Q: The target is a cell surface protein from Methanosarcina.

Target sequence: MGSSVQQSTAPASVDKVSTTAVKNGIATAYWLELQAYPSTNTRALWLNVDNDWRYLSKPSSNIETSVQNAFANPDVFQVKVWYSGQKIVGLVVMTK

Starting antibody Fv, with heavy (HC) and light (LC) chains each numbered sequentially: VH: DVQLQESGPSLVKPSQTLSLTCSVTGDSIEDNVWSWIRKFPGNRLEYMGYVFEDNRAKYNPSLKSRISITRDTSKNQYYLDLNSVTTEDTATYYCANFSLEYWGQGTLVTVSA VL: DIVLTQSPATLSVTPGNSVSLSCRASQSIINFLHWYQQKSHESPRLLIKAANKLHSGIPSRFSGSGSGTDFTLSINSVETEDFGMYFCQQNFNGSYTFGGGTKLEIK

Predicted starting complex, target first:
């Protein structure tokens, strides 16, 4: 099932302090946290982007598989990541 | 600019719980991962653990079940609790972000009768 | 755990001379090795990220090299403000570790 990326255009002058800009880059490594079955603990996918680890909580199976396949085929695919601080806010698996 | 500041007691008695607070300014703790590190006398650094935005934490196995790292997003603070301390827990304690780019000033905690 | 071994433990140098500090990992950590400076009564200061990336605001006399298991921090023309402790740190896996440090002191 596809996901949508939302972009905010509203001025941020009133409601909340936001000090972390959204940046992007190409992931160079991943680390997929797996839990022993039957675990209820939250899992995370870590992607190294701009020389630091960025995480995605509760990754879907489709995201996990797509990222693993991209890293298994690095001549064909890359993973582009949008992030705010340590938190991944979007990712795309795409051909080079 | 992100700034971190440790606070808490400088003296704790053996067998008690060491409790520290890290106050973060200049950014929200909500979307980041936050760490505790300590430096022992003799300049040995030990990474203690970290906490996610969903309160899941990972700890250095050397601390086993003595350690708890928690957070309060409404106060923009996160916390260290270290149970059953001994004199071997005497160290300077630092809070830091996950990438260890931003550090607090450090707070010396002495465990002594 | 990944053990980081720093050498030498102490390095005495006359200001103006150049030095190299070693960090060896017990297994390959690719380039997930970072260098920190810590002066007395201060918090650690990030110098080099990912083996060779100079951190913003760090003087260009600092540089890093190496990959896999062997890493080097170089200080070209040491200045009096550079004396203190230097630590390497790895973030290759979830159990972040530090080296034992190298003390840089005036000769």
């Amino acid at each position: 099932m596809g996901s949508s990326v939302q972009q905010s255009t509203a001025p941020a002058s009133v409601d909340k302090v936001s000090t972390t800009a959204v940046k992007n880059g190409i992931a160079t490594a991943y680390w997929l946290e797996l839990q022993a079955y039957p675990s209820t603990n939250t899992r995370a996918l870590w992607l190294n982007v701009d020389n630091d680890w960025r995480y995605l909580s509760k990754p879907s199976s489709n995201i996990e598989t797509s990222v693993q396949n991209a890293f298994a085929n690095p001549d064909v695919f890359q993973v582009k990541v949008w992030y705010s601080g340590q938190k991944i806010v979007g990712l795309v698996v795409m051909t080079k | 600019d992100v700034q971190l500041q440790e606070s808490g007691p400088s003296l704790v008695k053996p067998s008690q719980t060491l409790s520290l607070t890290c106050s973060v300014t200049g950014d929200s703790i909500e979307d980041n991962v936050w760490s505790w590190i300590r430096k022992f006398p003799g300049n040995r650094l030990e990474y203690m653990g970290y906490v996610f935005e969903d309160n899941r934490a990972k700890y250095n196995p050397s601390l086993k079940s003595r350690i708890s790292i928690t957070r309060d997003t409404s106060k923009n603070q996160y916390y260290l609790d270290l149970n059953s301390v001994t004199t071997e827990d005497t160290a300077t304690y630092y809070c830091a972000n996950f990438s260890l780019e931003y550090w607090g000033q450090g707070t010396l905690v002495t465990v002594s009768a | 755990d990944i053990v980081l071994t720093q050498s030498p433990a102490t390095l005495s140098v006359t200001p103006g001379n150049s030095v190299s500090l070693s960090c060896r990992a017990s297994q390959s950590i690719i380039n997930f090795l970072h260098w920190y400076q810590q002066k007395s009564h201060e918090s650690p200061r990030l110098l080099i990220k990912a083996a060779n990336k100079l951190h913003s605001g760090i003087p260009s006399r600092f540089s890093g090299s190496g990959s896999g298991t062997d890493f080097t921090l170089s200080i070209n023309s040491v200045e009096t403000e550079d004396f203190g402790m230097y630590f390497c740190q790895q973030n290759f896996n979830g159990s972040y570790t530090f080296g034992g440090g190298t003390k840089l002191e005036i000769k």

A: All the structures and binding outcomes here come from computation, and none is a measurement.

Q: What does LC G94Q do in CDR-L3?

A: Predicted binding is essentially unchanged, so the starting design remains the incumbent. The glycine has no stable target contact, while glutamine rests against the target's Trp31, Trp46 and Trp53. However, HC Ser99 loses its hydrogen bond to target Asp52, which may offset the gain.

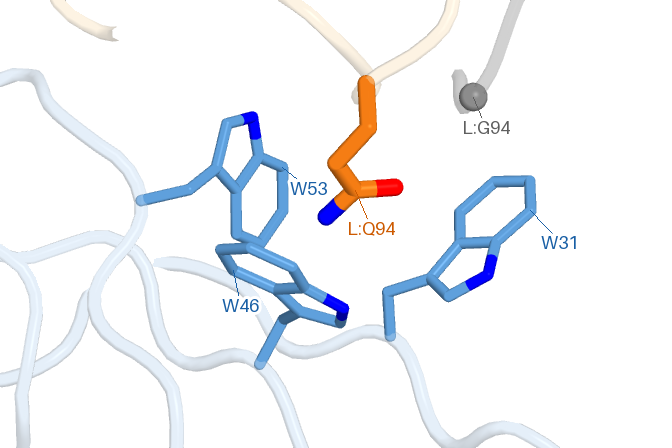
LC G94Q beside target Trp31, Trp46 and Trp53, with the old side chain in gray, the new in orange and target residues in blue. Each close-up shows one of several predicted models, with close polar atoms joined by dashes; a bond that most other predictions lack is treated as absent in the text.

Q: And HC D31R, in CDR-H1?

A: It outperforms the incumbent in silico and replaces it. Aspartate only grazes the target. Arginine hydrogen-bonds to target Ser84 and packs against Ser84 and Lys87, while its backbone pairs with that of Gln86 and Lys87. HC Val33 also gains a backbone bond to target Gln86. This closer fit seems to outweigh losses elsewhere, including the salt bridge from HC Arg56 to target Glu33.

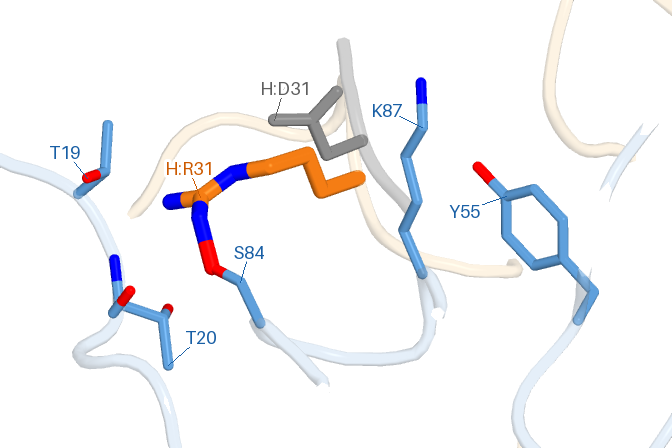
HC D31R with target Thr19, Thr20, Tyr55, Ser84 and Lys87.

Q: How do HC V33A, HC F52Y and LC S95T fare together?

A: The modelled interface improves, and all three carry forward. In CDR-H2, Tyr52 keeps phenylalanine's packing on target Trp46 and Tyr55, reaches Ala44 and adds a hydrogen bond to Glu33. HC Tyr50 now bonds to that glutamate too. In CDR-H1, Ala33 gives up valine's packing but keeps the backbone bond to target Gln86. Neither serine nor threonine at LC 95, in CDR-L3, holds a target contact. The new hydroxyl is a plausible contributor, but no edit can be credited alone.

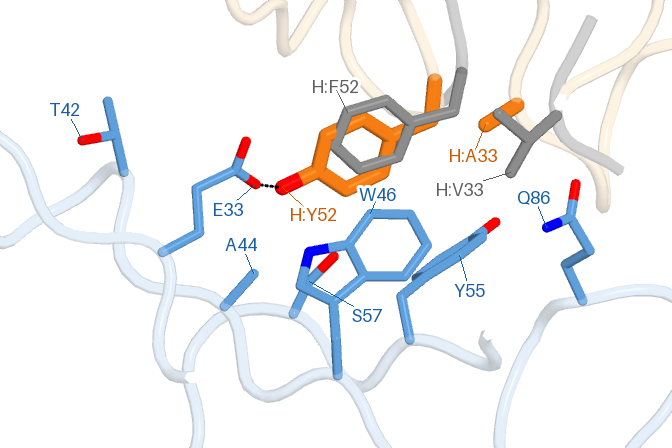
HC F52Y and V33A with target Glu33, Ala44, Trp46, Tyr55 and Gln86.

Q: What about HC E53Q, in CDR-H2?

A: It ranks far lower, and no reliable binding pose emerges. The incumbent's glutamate lies against target Tyr55 and Ser57, hydrogen-bonds to Ser57 and forms a salt bridge with Lys87. Glutamine is similar in size but neutral, which suggests that the charge matters.

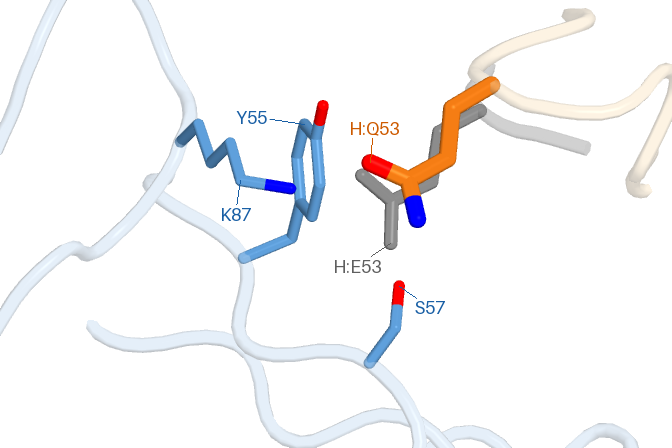
HC E53Q overlaid on the earlier pose, with target Tyr55, Ser57 and Lys87.

Q: What happens with HC Y50K, in the same loop?

A: Predicted binding is sharply reduced, with no trustworthy placement on the target. Tyrosine both bonds to target Glu33 and packs against Trp46. Lysine could in principle pair with the glutamate, but its flexible chain is probably a poor substitute for the ring.

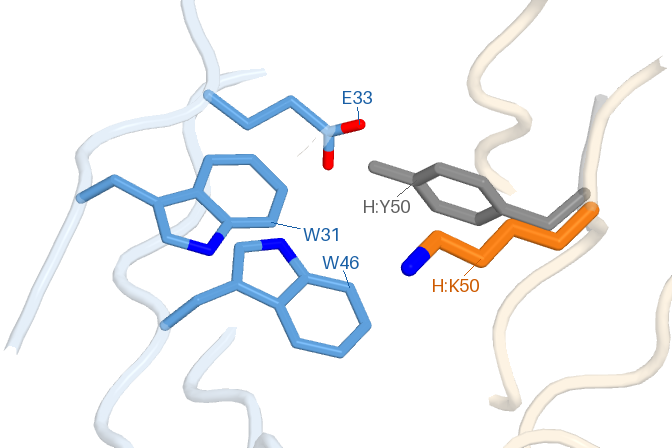
HC Y50K overlaid on the earlier pose, with target Trp31, Glu33 and Trp46.

Q: How does LC N93S, in CDR-L3, compare?

A: This design underperforms in silico. Asparagine just brushes target Trp31, and the smaller serine makes no lasting contact. HC Arg31 also loses its packing on target Lys87, so the cost may be indirect.

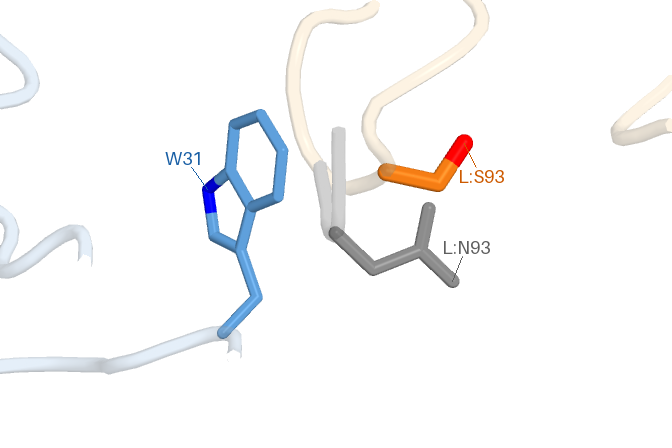
LC N93S near target Trp31.

Q: And HC F98R, in CDR-H3?

A: The modelled interface deteriorates badly. Phenylalanine sits against target Trp46, Trp53 and Gln86, whereas arginine keeps only Trp46. LC Phe32 loses contact with target Trp53 as well. New polar contacts from HC Arg56 and Lys58 do not compensate, suggesting that this tryptophan patch prefers a nonpolar ring to a charge.

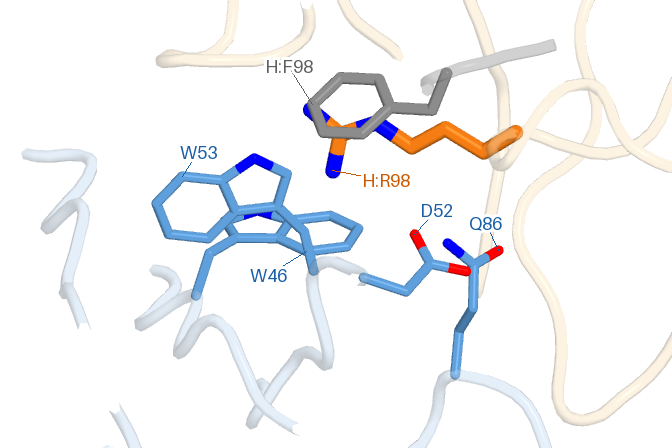
HC F98R with target Trp46, Asp52, Trp53 and Gln86.

Q: What does HC Y50I do?

A: It is predicted to diminish binding greatly, and the pose becomes uncertain. Isoleucine is hydrophobic, but has neither tyrosine's flat face for target Trp46 nor its hydroxyl for Glu33. Taken with the lysine result, this suggests that neither charge nor hydrophobicity alone is enough here.

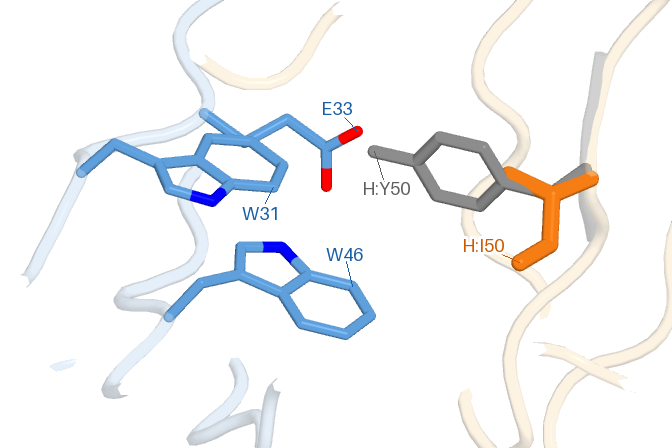
HC Y50I overlaid on the earlier pose, with target Trp31, Glu33 and Trp46.

Q: How about HC Y52R?

A: The design ranks far below the incumbent and has no dependable pose. Tyrosine bonds to target Glu33 while packing against Ala44, Trp46 and Tyr55. Arginine might complement the glutamate, but probably fits that largely nonpolar surface poorly.

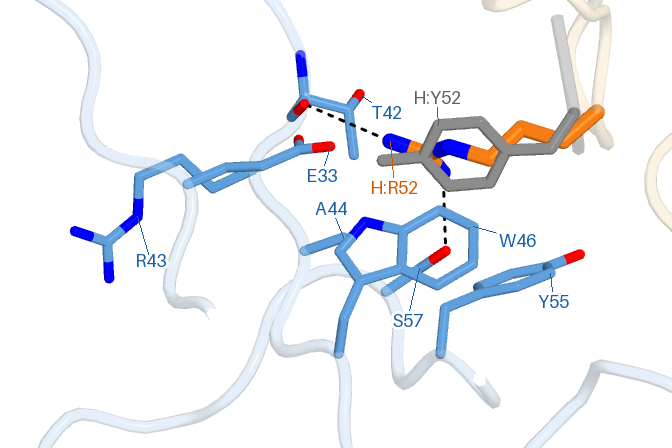
HC Y52R with target Glu33, Ala44, Trp46 and Tyr55.

Q: What comes of LC N93I?

A: Predicted binding is reduced. Isoleucine, like asparagine, only skims target Trp31. Across the interface, HC Tyr52 loses its bond to target Glu33, and HC Arg56 trades a bond to the target's Asn41 backbone for one to Ser57. Since serine also costs an HC contact, asparagine may help position the antibody, though its own contacts do not show how.

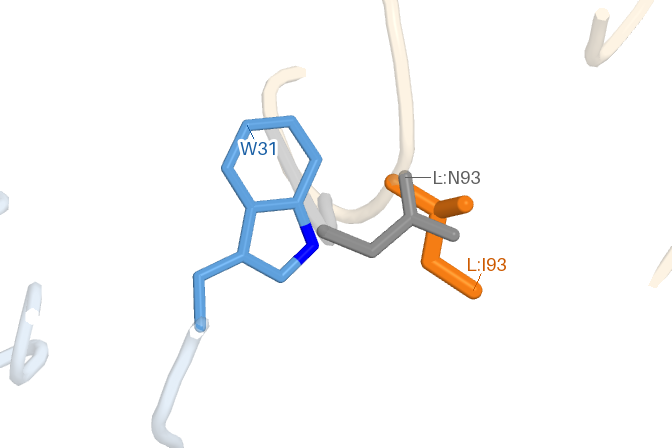
LC N93I near target Trp31, with the old binder overlaid on the new pose.

Q: And LC Y96Q, also in CDR-L3?

A: It is predicted to boost binding and becomes the incumbent. Tyrosine makes only glancing contact with target Trp53, and glutamine has no persistent contact at all. The contacts do not explain the gain.

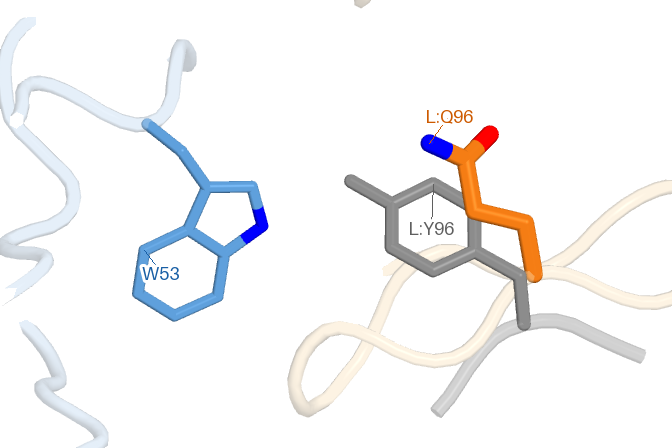
LC Y96Q near target Trp53.

Q: What about LC F92Y, in that same loop?

A: It ranks about level, so the incumbent stays. Either ring merely brushes target Trp31 and Trp53, and the added hydroxyl finds no target partner. HC Lys58 gains packing on target Glu33 without evident benefit.

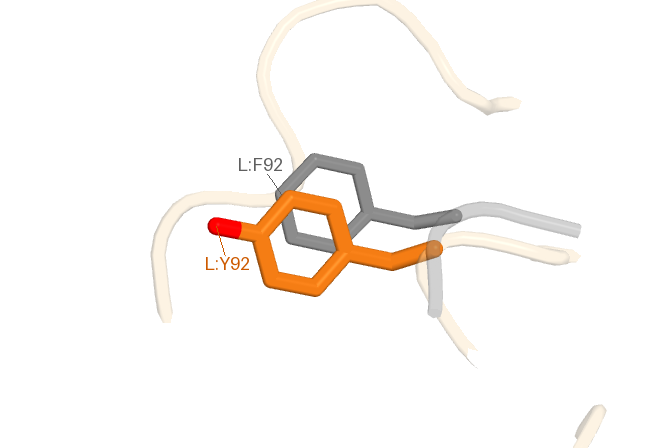
Close-up of LC F92Y, with no target residue near enough to draw.

Q: How does HC Y52V fare?

A: It underperforms the incumbent in silico. Valine keeps contact with target Tyr55 but loses Ala44, Trp46 and Glu33, including the hydrogen bond. It seems too short to span the site. The penalty is milder than with arginine, perhaps because valine brings no charge to the nonpolar surface.

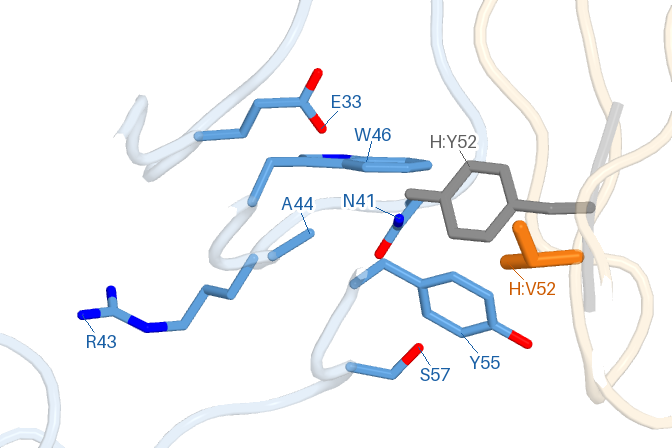
HC Y52V with target Glu33, Ala44, Trp46 and Tyr55.

Q: What happens when LC K49I, K53L and F92L are combined?

A: Predicted binding is much reduced, and no convincing pose is found. In the incumbent, LC framework residue Lys49 forms a salt bridge with target Asp52, packs on Asn51 and bonds to its backbone. LC Lys53, in CDR-L2, also rests on Asn51, while LC Phe92 is peripheral. Hydrophobic replacements cannot make Lys49's polar bonds, which is a likely cause, but the three effects cannot be separated.

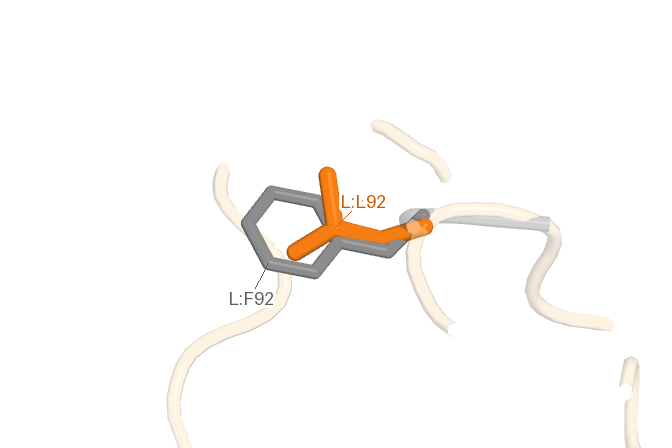
LC F92L overlaid on the earlier pose, with no target residue near enough to draw.

Q: And HC D27Q, in CDR-H1?

A: Predicted binding is about the same, and the edit is not kept. Aspartate hydrogen-bonds to target Thr19, while glutamine has no regular partner, so that bond appears dispensable.

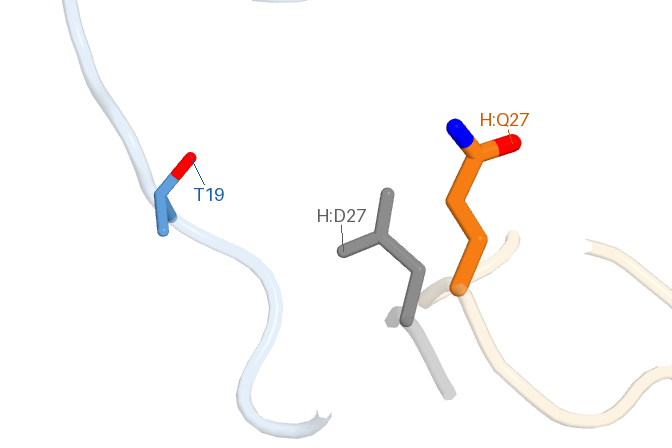
HC D27Q near target Thr19.

Q: Which design comes out best overall?

A: The one carrying HC D31R, V33A and F52Y with LC S95T and Y96Q. It ranks far higher than the start, with moderate confidence in its modelled interface.

Its sequence is: VH: DVQLQESGPSLVKPSQTLSLTCSVTGDSIERNAWSWIRKFPGNRLEYMGYVYEDNRAKYNPSLKSRISITRDTSKNQYYLDLNSVTTEDTATYYCANFSLEYWGQGTLVTVSA VL: DIVLTQSPATLSVTPGNSVSLSCRASQSIINFLHWYQQKSHESPRLLIKAANKLHSGIPSRFSGSGSGTDFTLSINSVETEDFGMYFCQQNFNGTQTFGGGTKLEIK

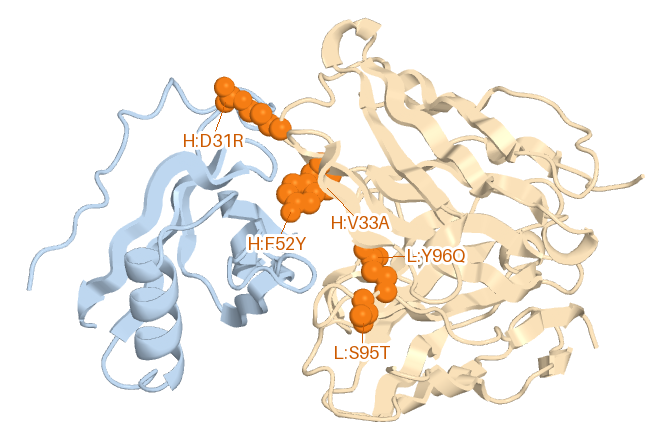
The final complex, with the target in pale blue, the binder in pale orange and side chains that differ from the start as orange spheres.

Q: What does this target want from a binder?

A: The predictions favor aromatic rings against the target's Trp46, Trp53 and Tyr55 patch: phenylalanine at HC 98, and tyrosines at HC 50 and 52, whose hydroxyls also reach target Glu33. Around that core, they favor arginine at HC 31 beside target Ser84 and Lys87, with CDR-H1 backbone bonds to Gln86, and a negative charge at HC 53 facing target Lys87. Lysine at LC 49, by target Asn51 and Asp52, looks worth keeping, though it is never changed alone. Asparagine at LC 93 and glutamine at LC 96 are preferred despite little direct contact, while HC 27 and LC 94 tolerate glutamine and LC 92 tolerates tyrosine.

The predictions argue against positive charges in place of the core rings, aliphatic side chains at HC 50 or 52, neutralizing HC 53, and making LC 49, 53 and 92 aliphatic together.